# Redesigning a minibinder against a Bacteroidales DNA-binding protein

The binder covers a mostly helical surface of its target, a DNA-binding protein from Bacteroidales. This surface runs along the target's first helix, where hydrophobic side chains lie among polar and charged ones, and continues across neighbouring helices to a short loop.

Target sequence: MDTLCYIREIYQAISEFEIFFHQKYGISLNEGMLLCSLKNGSLPAGEIAKKLNLSQSNTSKVLKSVESKKLVKRTLGEKDRRQIYYLLTSTGKNTIDNIKCEKENMPSLLKCLVENANNPKP

Starting binder, 92 residues: SNNLPDFSEEEEELFEEVAEAMEEKMEKGEEFTLSFEEFKKFSPKARKQLLKVLRGEDEDGIMELFFMVIFGKNFGKVREEILKKEEEEEKQ

Modelled complex:
């Protein structure tokens, strides 16, 4: 397979999945990944960015968006009361219940999607 | 809605540079990663576009997700090295 064609197919698969995801769940793919990262408990913004492997700038934008949608809320850390943690609200938990978060990490879901897009194949 | 969007000239050049760099790594049996020196060899338009993406400034975040997929575990290191060294050059 031509490498340029291959990487364009990967981009196309991600873009098409984002459109499908947004139509089905009413949130962006990045928002869904962030909510899934909080499935097992609260995290500070820096840990969310690390877990998602996204820029701090993009993570901050997504946090503002999900917070404005009341899907997450802020709290203080138990050990470090100066540090802000984010956790799912009841609405946020209900939202991710409809998403098959098979793993803690939404990038793994994207890899499966790309492999399936390339794998009519073999 | 199944069609690829029309890419800007900057985006097209970035895809071409990434594809070439990926081919070089595959020929050497290496993981795909990108050093600052390799980044500097990209065309000016490709460099501008990649910096925009690494800074989290892409419009919908799809290009950042794309690079996260193709760099895999190396994405954080690529972002850190390129942004740090680009900032150092801007201070010159």

Every structure and outcome here is a prediction, with no affinity measurement behind it. Each round makes substitutions in the baseline, the best design so far, and they carry forward only if predicted binding improves. Substituted residues always belong to the binder, and target residues are marked as such.

## Binder helices 1 and 4 and their surroundings

Round 1 puts leucine in place of Phe15, valine in place of both Glu23 and Ile62, and glutamine in place of Met68. Phe15 rests on target Ile7 and Tyr11, Glu23 hydrogen-bonds to target Thr3, Ile62 meets target Tyr11, Ser15 and Glu18, and Met68 skims the target loop. Predicted binding is far weaker, and no reliable complex emerges. Trimming hydrophobic side chains around target Tyr11 may be responsible, though no substitution is tested alone.

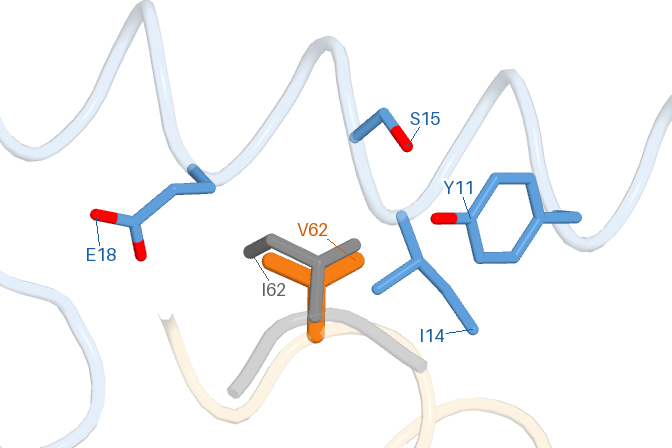
Valine in place of Ile62, with the old side chain gray, the new one orange, and target Tyr11, Ile14, Ser15 and Glu18 blue. In every panel, a dashed line is a polar contact in that particular model; a bond that most other predictions lack is treated as absent in the text.

Round 2 tries tyrosine in place of Phe36, which has no lasting target contact, and alanine in place of Gly76, which grazes target Asn53. Predicted binding is stronger, and both enter the baseline. Neither gains a contact, and binder Leu65 leaves target Ile14, so the contacts do not explain the gain. Alanine may steady helix 5, since it favors helices more than glycine does.

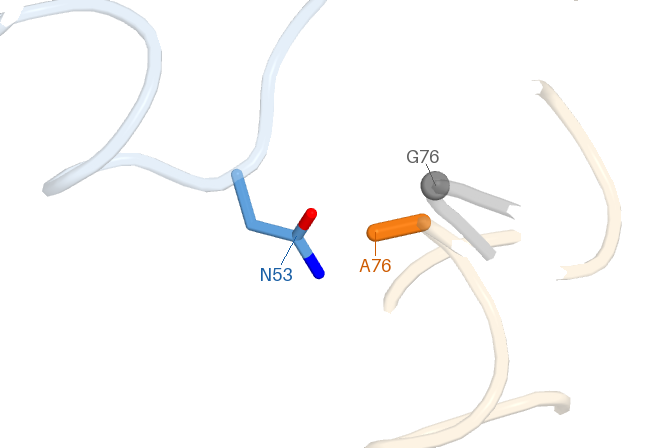
Alanine in place of Gly76, beside target Asn53.

Round 3 has tyrosine in place of Glu12, lysine in place of Glu57 and valine in place of Ala76. The old residues lightly touch target Arg8, Lys61 and Asn53, respectively. The result is weaker predicted binding. Val76 now sits against target Asn53, but Tyr12 and Lys57 make only glancing contacts, and binder Leu65 loses target Asn30. Removing negative charges near the target's basic residues is a plausible cost.

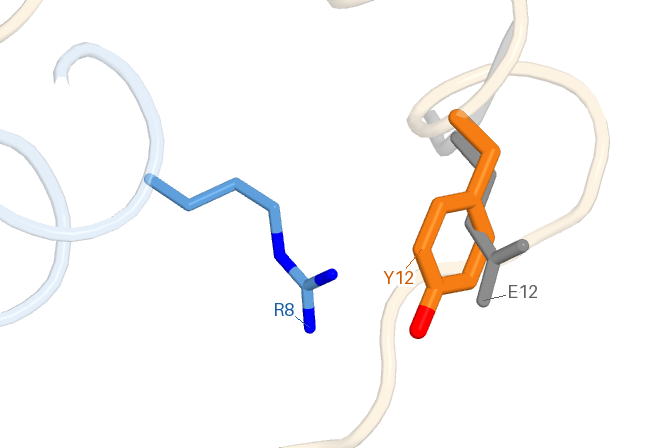
Tyrosine in place of Glu12, beside target Arg8.

## The binder's loops and the flanks of helix 4

Round 4 places isoleucine in place of Pro5 and methionine in place of Glu57, loop residues that brush target Gln12 and Lys61, respectively. Predicted binding becomes much weaker. Ile5 lies against target Tyr11 and Gln12, while Met57 finds no regular partner and binder Leu65 loses target Met33. The added packing may not repay the loss of proline's rigidity or glutamate's charge.

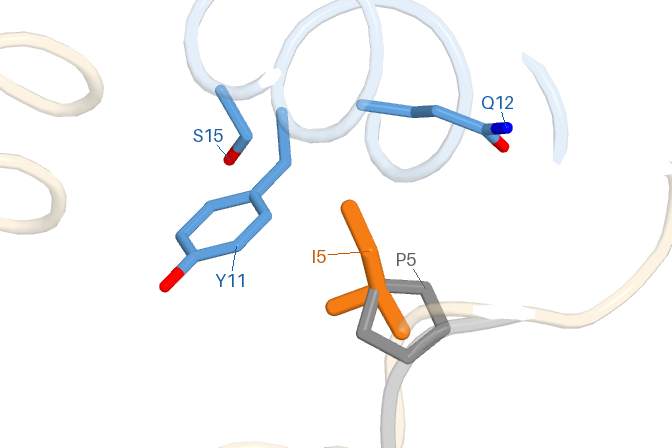
Isoleucine in place of Pro5, with target Tyr11, Gln12 and Ser15.

Round 5 brings tyrosine in place of Glu57, glycine in place of Ile62, threonine in place of Met63 and arginine in place of Glu64. Glu57 lies near target Lys61, Ile62 and Met63 cover target Tyr11, and Glu64 hydrogen-bonds to target Ser55 and Asn58. Binding is predicted to be weaker. The binder shifts, with Gly62 bonding through its backbone to target Glu18 and Arg64 to the backbone of target Leu52. These bonds probably cannot replace the glutamate's network and the packing lost on target Tyr11.

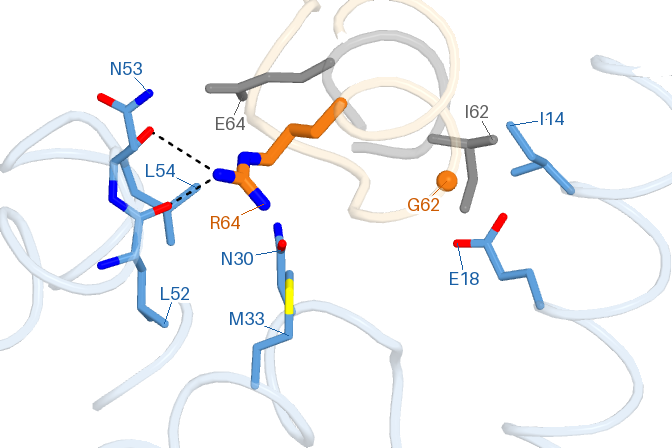
Arginine in place of Glu64 and glycine in place of Ile62, with target residues including Glu18, Leu52 and Leu54.

In round 6, leucine goes in place of Phe7, Phe42 and Ile70. Phe7 contacts target Tyr11, Ile70 contacts target Ile10, and Phe42 has no consistent partner. Predicted binding strengthens, and all three are kept. Leu7 holds target Tyr11, while Leu70 only skims target Ile7 and Ile10. Binder Met26 and Phe32 gain packing on target Tyr6 as binder Val18 and Met22 loosen from target Ile7. This resettling may help, but it cannot be traced to one leucine.

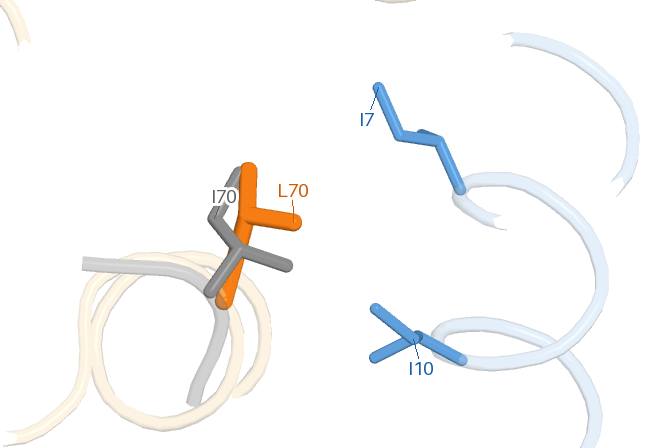
Leucine in place of Ile70, with target Ile7 and Ile10.

Round 7 tests histidine in place of Glu16, methionine in place of Leu54 and tyrosine in place of Arg79. Glu16 leans on target Leu4, binder Leu54 brushes target Ser55, and Arg79 hydrogen-bonds to the side chain and backbone of target Asn53. Predicted binding is weaker. All three new residues make only faint contact, and the packing on target Tyr6 disappears. Tyrosine probably cannot reproduce the bonds made by arginine's long, flexible side chain.

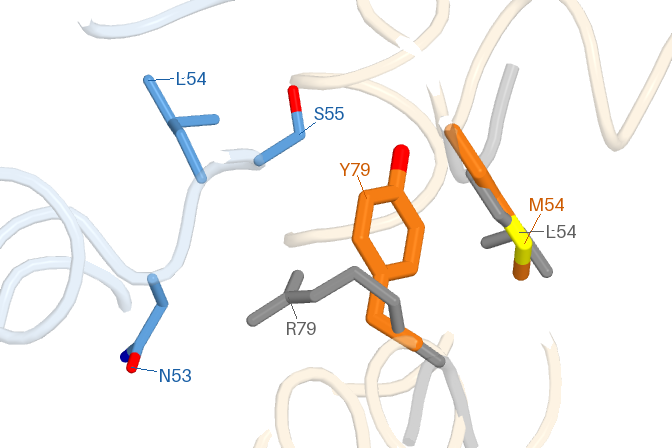
Tyrosine in place of Arg79 and methionine in place of binder Leu54, with target Asn53, Leu54 and Ser55.

## Along the target's first helix

Round 8 puts arginine in place of both Pro5 and Glu23, lysine in place of Ala19 and serine in place of Asp58. Pro5 meets target Ser15, Ala19 fits against target Thr3 and Leu4, Glu23 grazes target Thr3, and the Asp58 backbone bonds to target Lys61. Far weaker predicted binding follows, with no dependable placement of the binder. Lysine may be too large for the alanine's space, and the added positive charge may repel target Arg8 and Lys61.

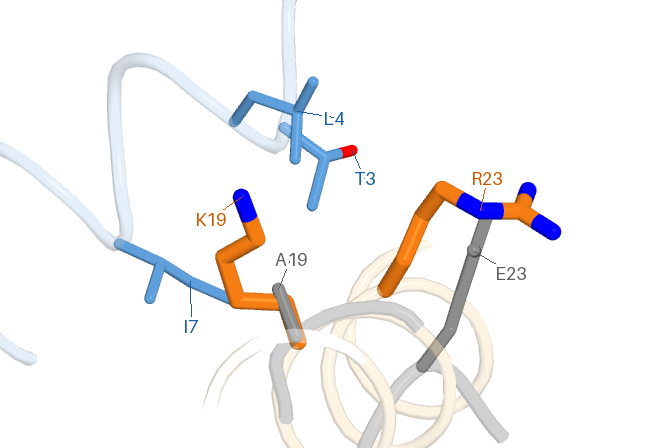
Lysine in place of Ala19 and arginine in place of Glu23, with target Thr3, Leu4 and Ile7.

Round 9 uses isoleucine in place of Val18, leucine in place of Phe32 and alanine in place of Gly61. Phe32 rests on target Tyr6, while Val18 brushes target Ile7 and Gly61 target Asn30 and Asn58. Predicted binding is essentially unchanged, so the baseline stays. Ile18 reaches target Ile7 and binder Asp60 and Ile62 engage target Tyr11, but Leu32 nearly loses target Tyr6. The gains and losses may cancel.

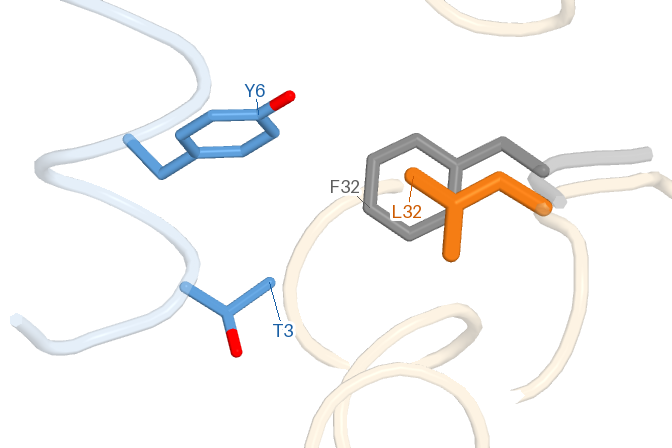
Leucine in place of Phe32, with target Thr3 and Tyr6.

Round 10 introduces phenylalanine in place of Leu4, lysine in place of Glu13, isoleucine in place of Met22 and proline in place of Glu31. Binder Leu4 contacts target Gln12, Met22 skims target Thr3, and neither glutamate has a regular partner. Predicted binding is stronger, and all four carry forward. Phe4 spreads across target Arg8, Glu9 and Gln12, and Ile22 settles on target Thr3. Binder Gly61 adds a backbone bond to target Asn30, and binder Met68 meets target Leu54. Broader coverage is a likely reason, though no substitution is isolated.

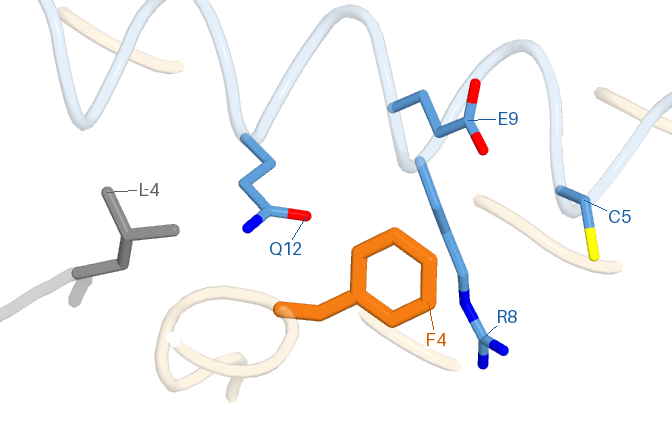
Phenylalanine in place of binder Leu4, with target Cys5, Arg8, Glu9 and Gln12 and the old binder overlaid on the new pose.

Round 11 sets valine in place of Phe4, which spans target Arg8, Glu9 and Gln12, and aspartate in place of Glu23, which grazes target Thr3. Predicted binding stays about level, and neither is kept. Val4 moves to target Gln12, Ser15 and Glu16, and Asp23 hydrogen-bonds to target Thr3. Position 4 may accept several hydrophobic shapes, or the new bond may offset a loss.

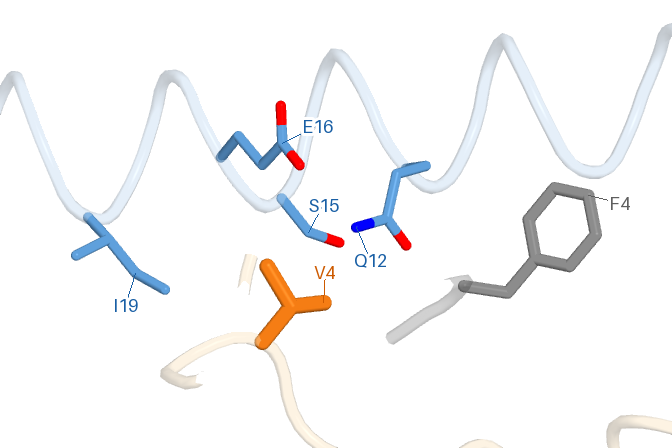
Valine in place of Phe4, with target Gln12, Ser15, Glu16 and Ile19 and the old binder overlaid on the new pose.

## The hydrophobic face of binder helix 4

Round 12 combines isoleucine in place of Glu16, threonine in place of Phe32, alanine in place of Val69 and valine in place of Gly72. Phe32 and Val69 lie against target Tyr6 and Ile14, respectively; Glu16 brushes target Leu4 and Arg8, and Gly72 target Asn53. Predicted binding is far weaker, leaving no trustworthy complex. Alanine may leave a gap beside target Ile14, and valine may strain a loop suited to glycine.

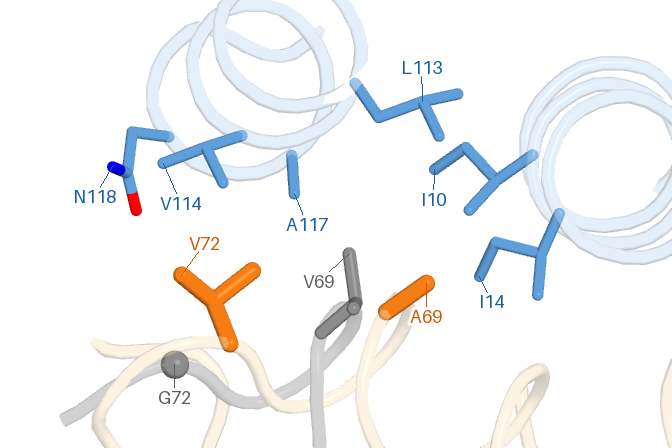
Alanine in place of Val69 and valine in place of Gly72, overlaid on the earlier pose, with target residues including Ile10, Ile14 and Val114.

Round 13 has phenylalanine in place of Met63, which contacts target Tyr11, and asparagine in place of Leu65, which nestles among target Ile14, Leu29 and Met33. The pair gives much weaker predicted binding. Phe63 retains target Tyr11, whereas Asn65 trades its packing for a hydrogen bond to target Asn30. A polar amide suits that hydrophobic patch poorly, making it the likelier cause.

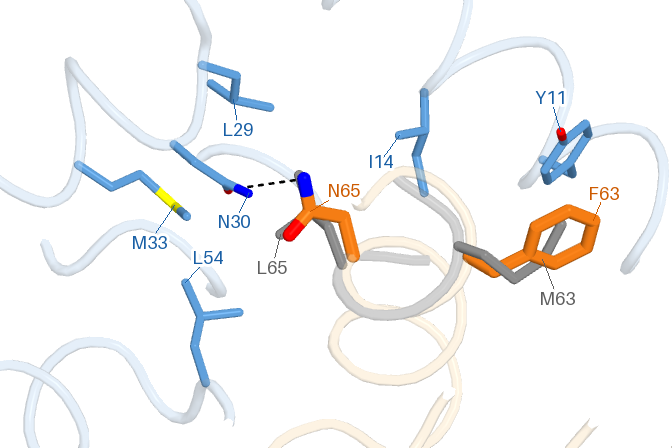
Asparagine in place of Leu65 and phenylalanine in place of Met63, with target residues including Tyr11, Ile14, Leu29, Asn30 and Met33.

Round 14 tries threonine in place of Val18, isoleucine in place of Leu54, leucine in place of Ile62 and valine in place of Ala76. Val18 now lacks a steady partner, Ile62 meets target Glu18, and binder Leu54 and Ala76 skim the target loop. Predicted binding weakens sharply. Thr18, Leu62 and Val76 all gain packing, but binder Met26 and Phe32 leave target Tyr6. The contacts alone do not explain so large a drop; threonine and valine, both branched near the backbone, may unsettle their helices.

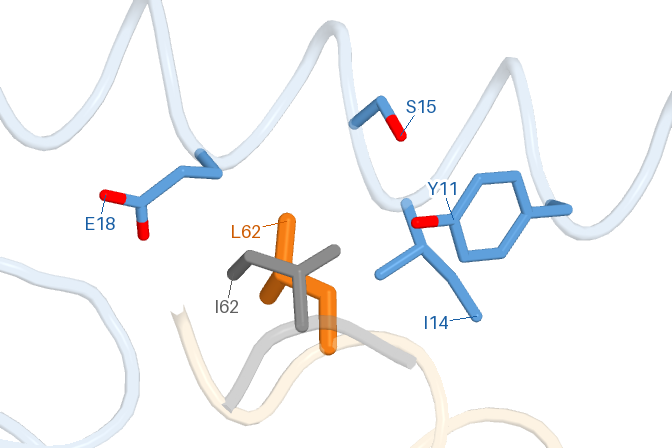
Leucine in place of Ile62, with target Tyr11, Ile14, Ser15 and Glu18.

Round 15 puts leucine in place of Phe15, alanine in place of Ile62, tryptophan in place of Phe66 and aspartate in place of Arg79. Both phenylalanines cover target Ile7 and Tyr11, Ile62 meets target Glu18, and Arg79 bonds to target Asn53. Binding is predicted to be far weaker, and the binder has no well-defined position. Disturbing the aromatic packing and a polar anchor together may be too much.

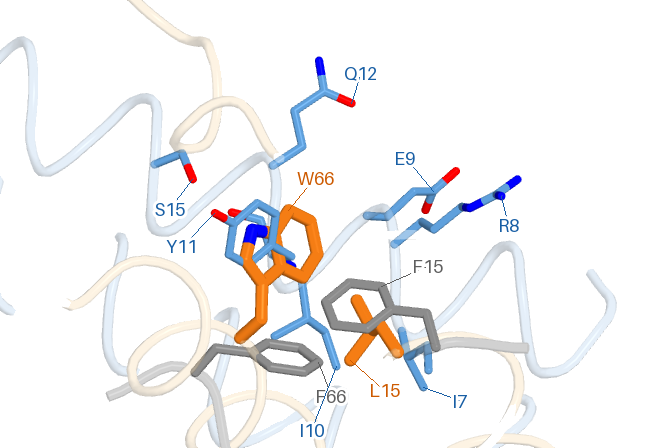
Tryptophan in place of Phe66 and leucine in place of Phe15, overlaid on the earlier pose, with target residues including Ile7, Ile10 and Tyr11.

Round 16 brings serine in place of Phe4, leucine in place of Met26 and arginine in place of Met68. Phe4 covers target Arg8, Glu9 and Gln12, Met26 target Thr3 and Tyr6, and Met68 target Asn53 and Leu54. Predicted binding comes out weaker. Leu26 and Arg68 keep those partners, but Ser4 hardly reaches target Gln12. Lost coverage at position 4 is a reasonable explanation, and arginine's charge may add to it.

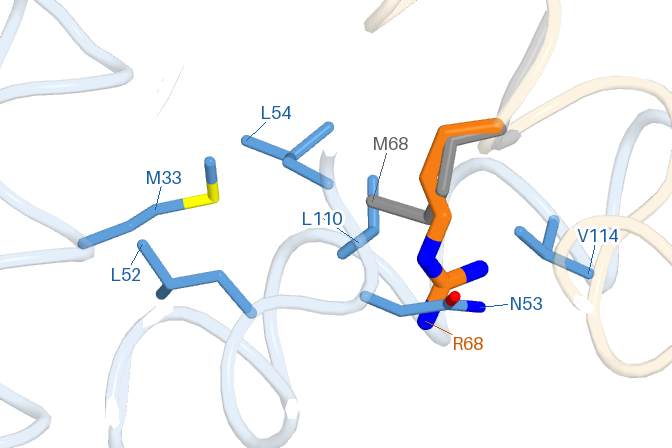
Arginine in place of Met68, with target residues including Met33, Leu52, Asn53 and Leu54.

Round 17 tests isoleucine in place of Met63, tryptophan in place of Phe66 and proline in place of Val69. Phe66 sits among target Ile7, Ile10, Tyr11 and Ile14, flanked by Met63 on target Tyr11 and Val69 on target Ile14. Predicted binding is much weaker, with no credible bound arrangement. Proline probably disrupts helix 4, and tryptophan may overfill the site.

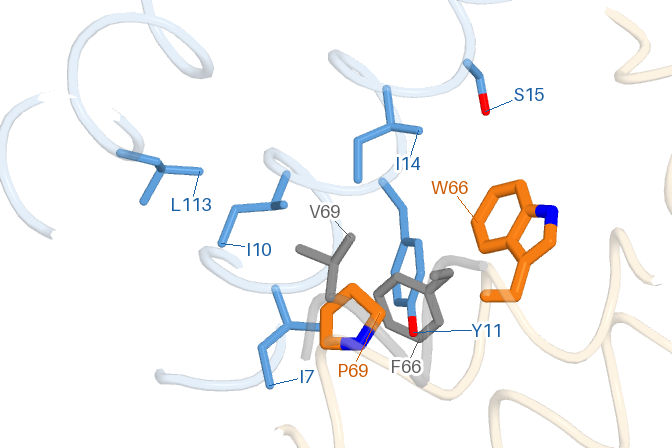
Tryptophan in place of Phe66 and proline in place of Val69, with target residues including Ile7, Ile10, Tyr11 and Ile14.

Round 18 uses aspartate in place of Glu12 and valine in place of both Glu57 and Leu70. Glu12 forms a salt bridge with target Arg8, Glu57 brushes target Lys61, and Leu70 rests on target Ile7. The outcome is far weaker predicted binding. Asp12 preserves the bridge, but Val70 loses touch with the target and binder Phe32 leaves target Tyr6. A shorter side chain at 70 and the missing charge at 57 could both contribute.

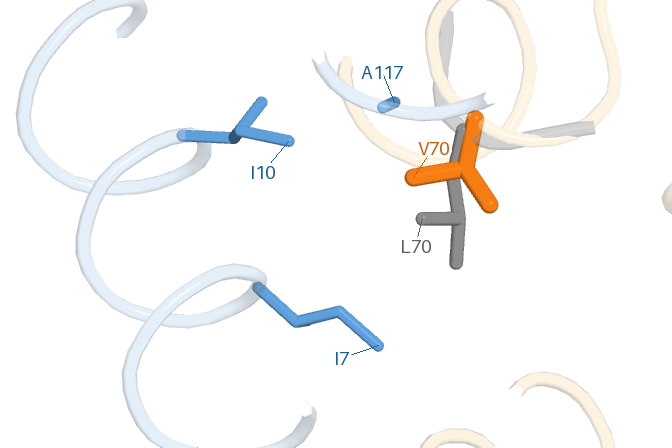
Valine in place of Leu70, with target Ile7, Ile10 and Ala117.

## The whole interface

The best design is the round 10 baseline, with far stronger predicted binding than the start. It carries Tyr36 and Ala76 from round 2, Leu7, Leu42 and Leu70 from round 6, and Phe4, Lys13, Ile22 and Pro31 from round 10.

Final binder: SNNFPDLSEEEEKLFEEVAEAIEEKMEKGEPFTLSYEEFKKLSPKARKQLLKVLRGEDEDGIMELFFMVLFGKNFAKVREEILKKEEEEEKQ

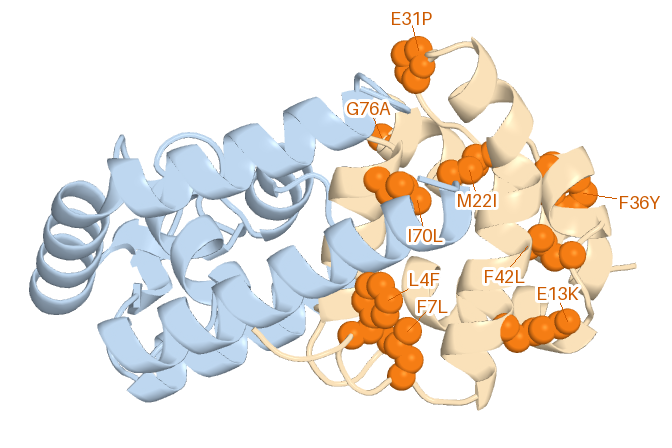
The final complex, with the target pale blue, the binder pale orange and side chains that differ from the start as orange spheres.

The predictions favor a continuous hydrophobic cover over the target's first helix. Binder Phe15 and Phe66 lie on target Ile7 and Tyr11, supported by binder Leu7, Ile62, Met63, Val69 and Leu70, while binder Leu65 fills the patch of target Ile14, Leu29 and Met33. At the edges, they favor a hydrophobic residue at binder position 4, a small one at 19, and nonpolar side chains at 22, 26 and 32 facing target Thr3 and Tyr6.

The favored polar anchors are binder Glu64 at target Ser55 and Asn58, binder Arg79 at target Asn53, and acidic residues at binder positions 12 and 57 near target Arg8 and Lys61. Because substitutions always come in groups, each preference is an inference. On that footing, the predictions favor avoiding smaller or polar residues in the central hydrophobic patch, tryptophan at 66, proline within helix 4, and extra contacts that come at the cost of existing packing.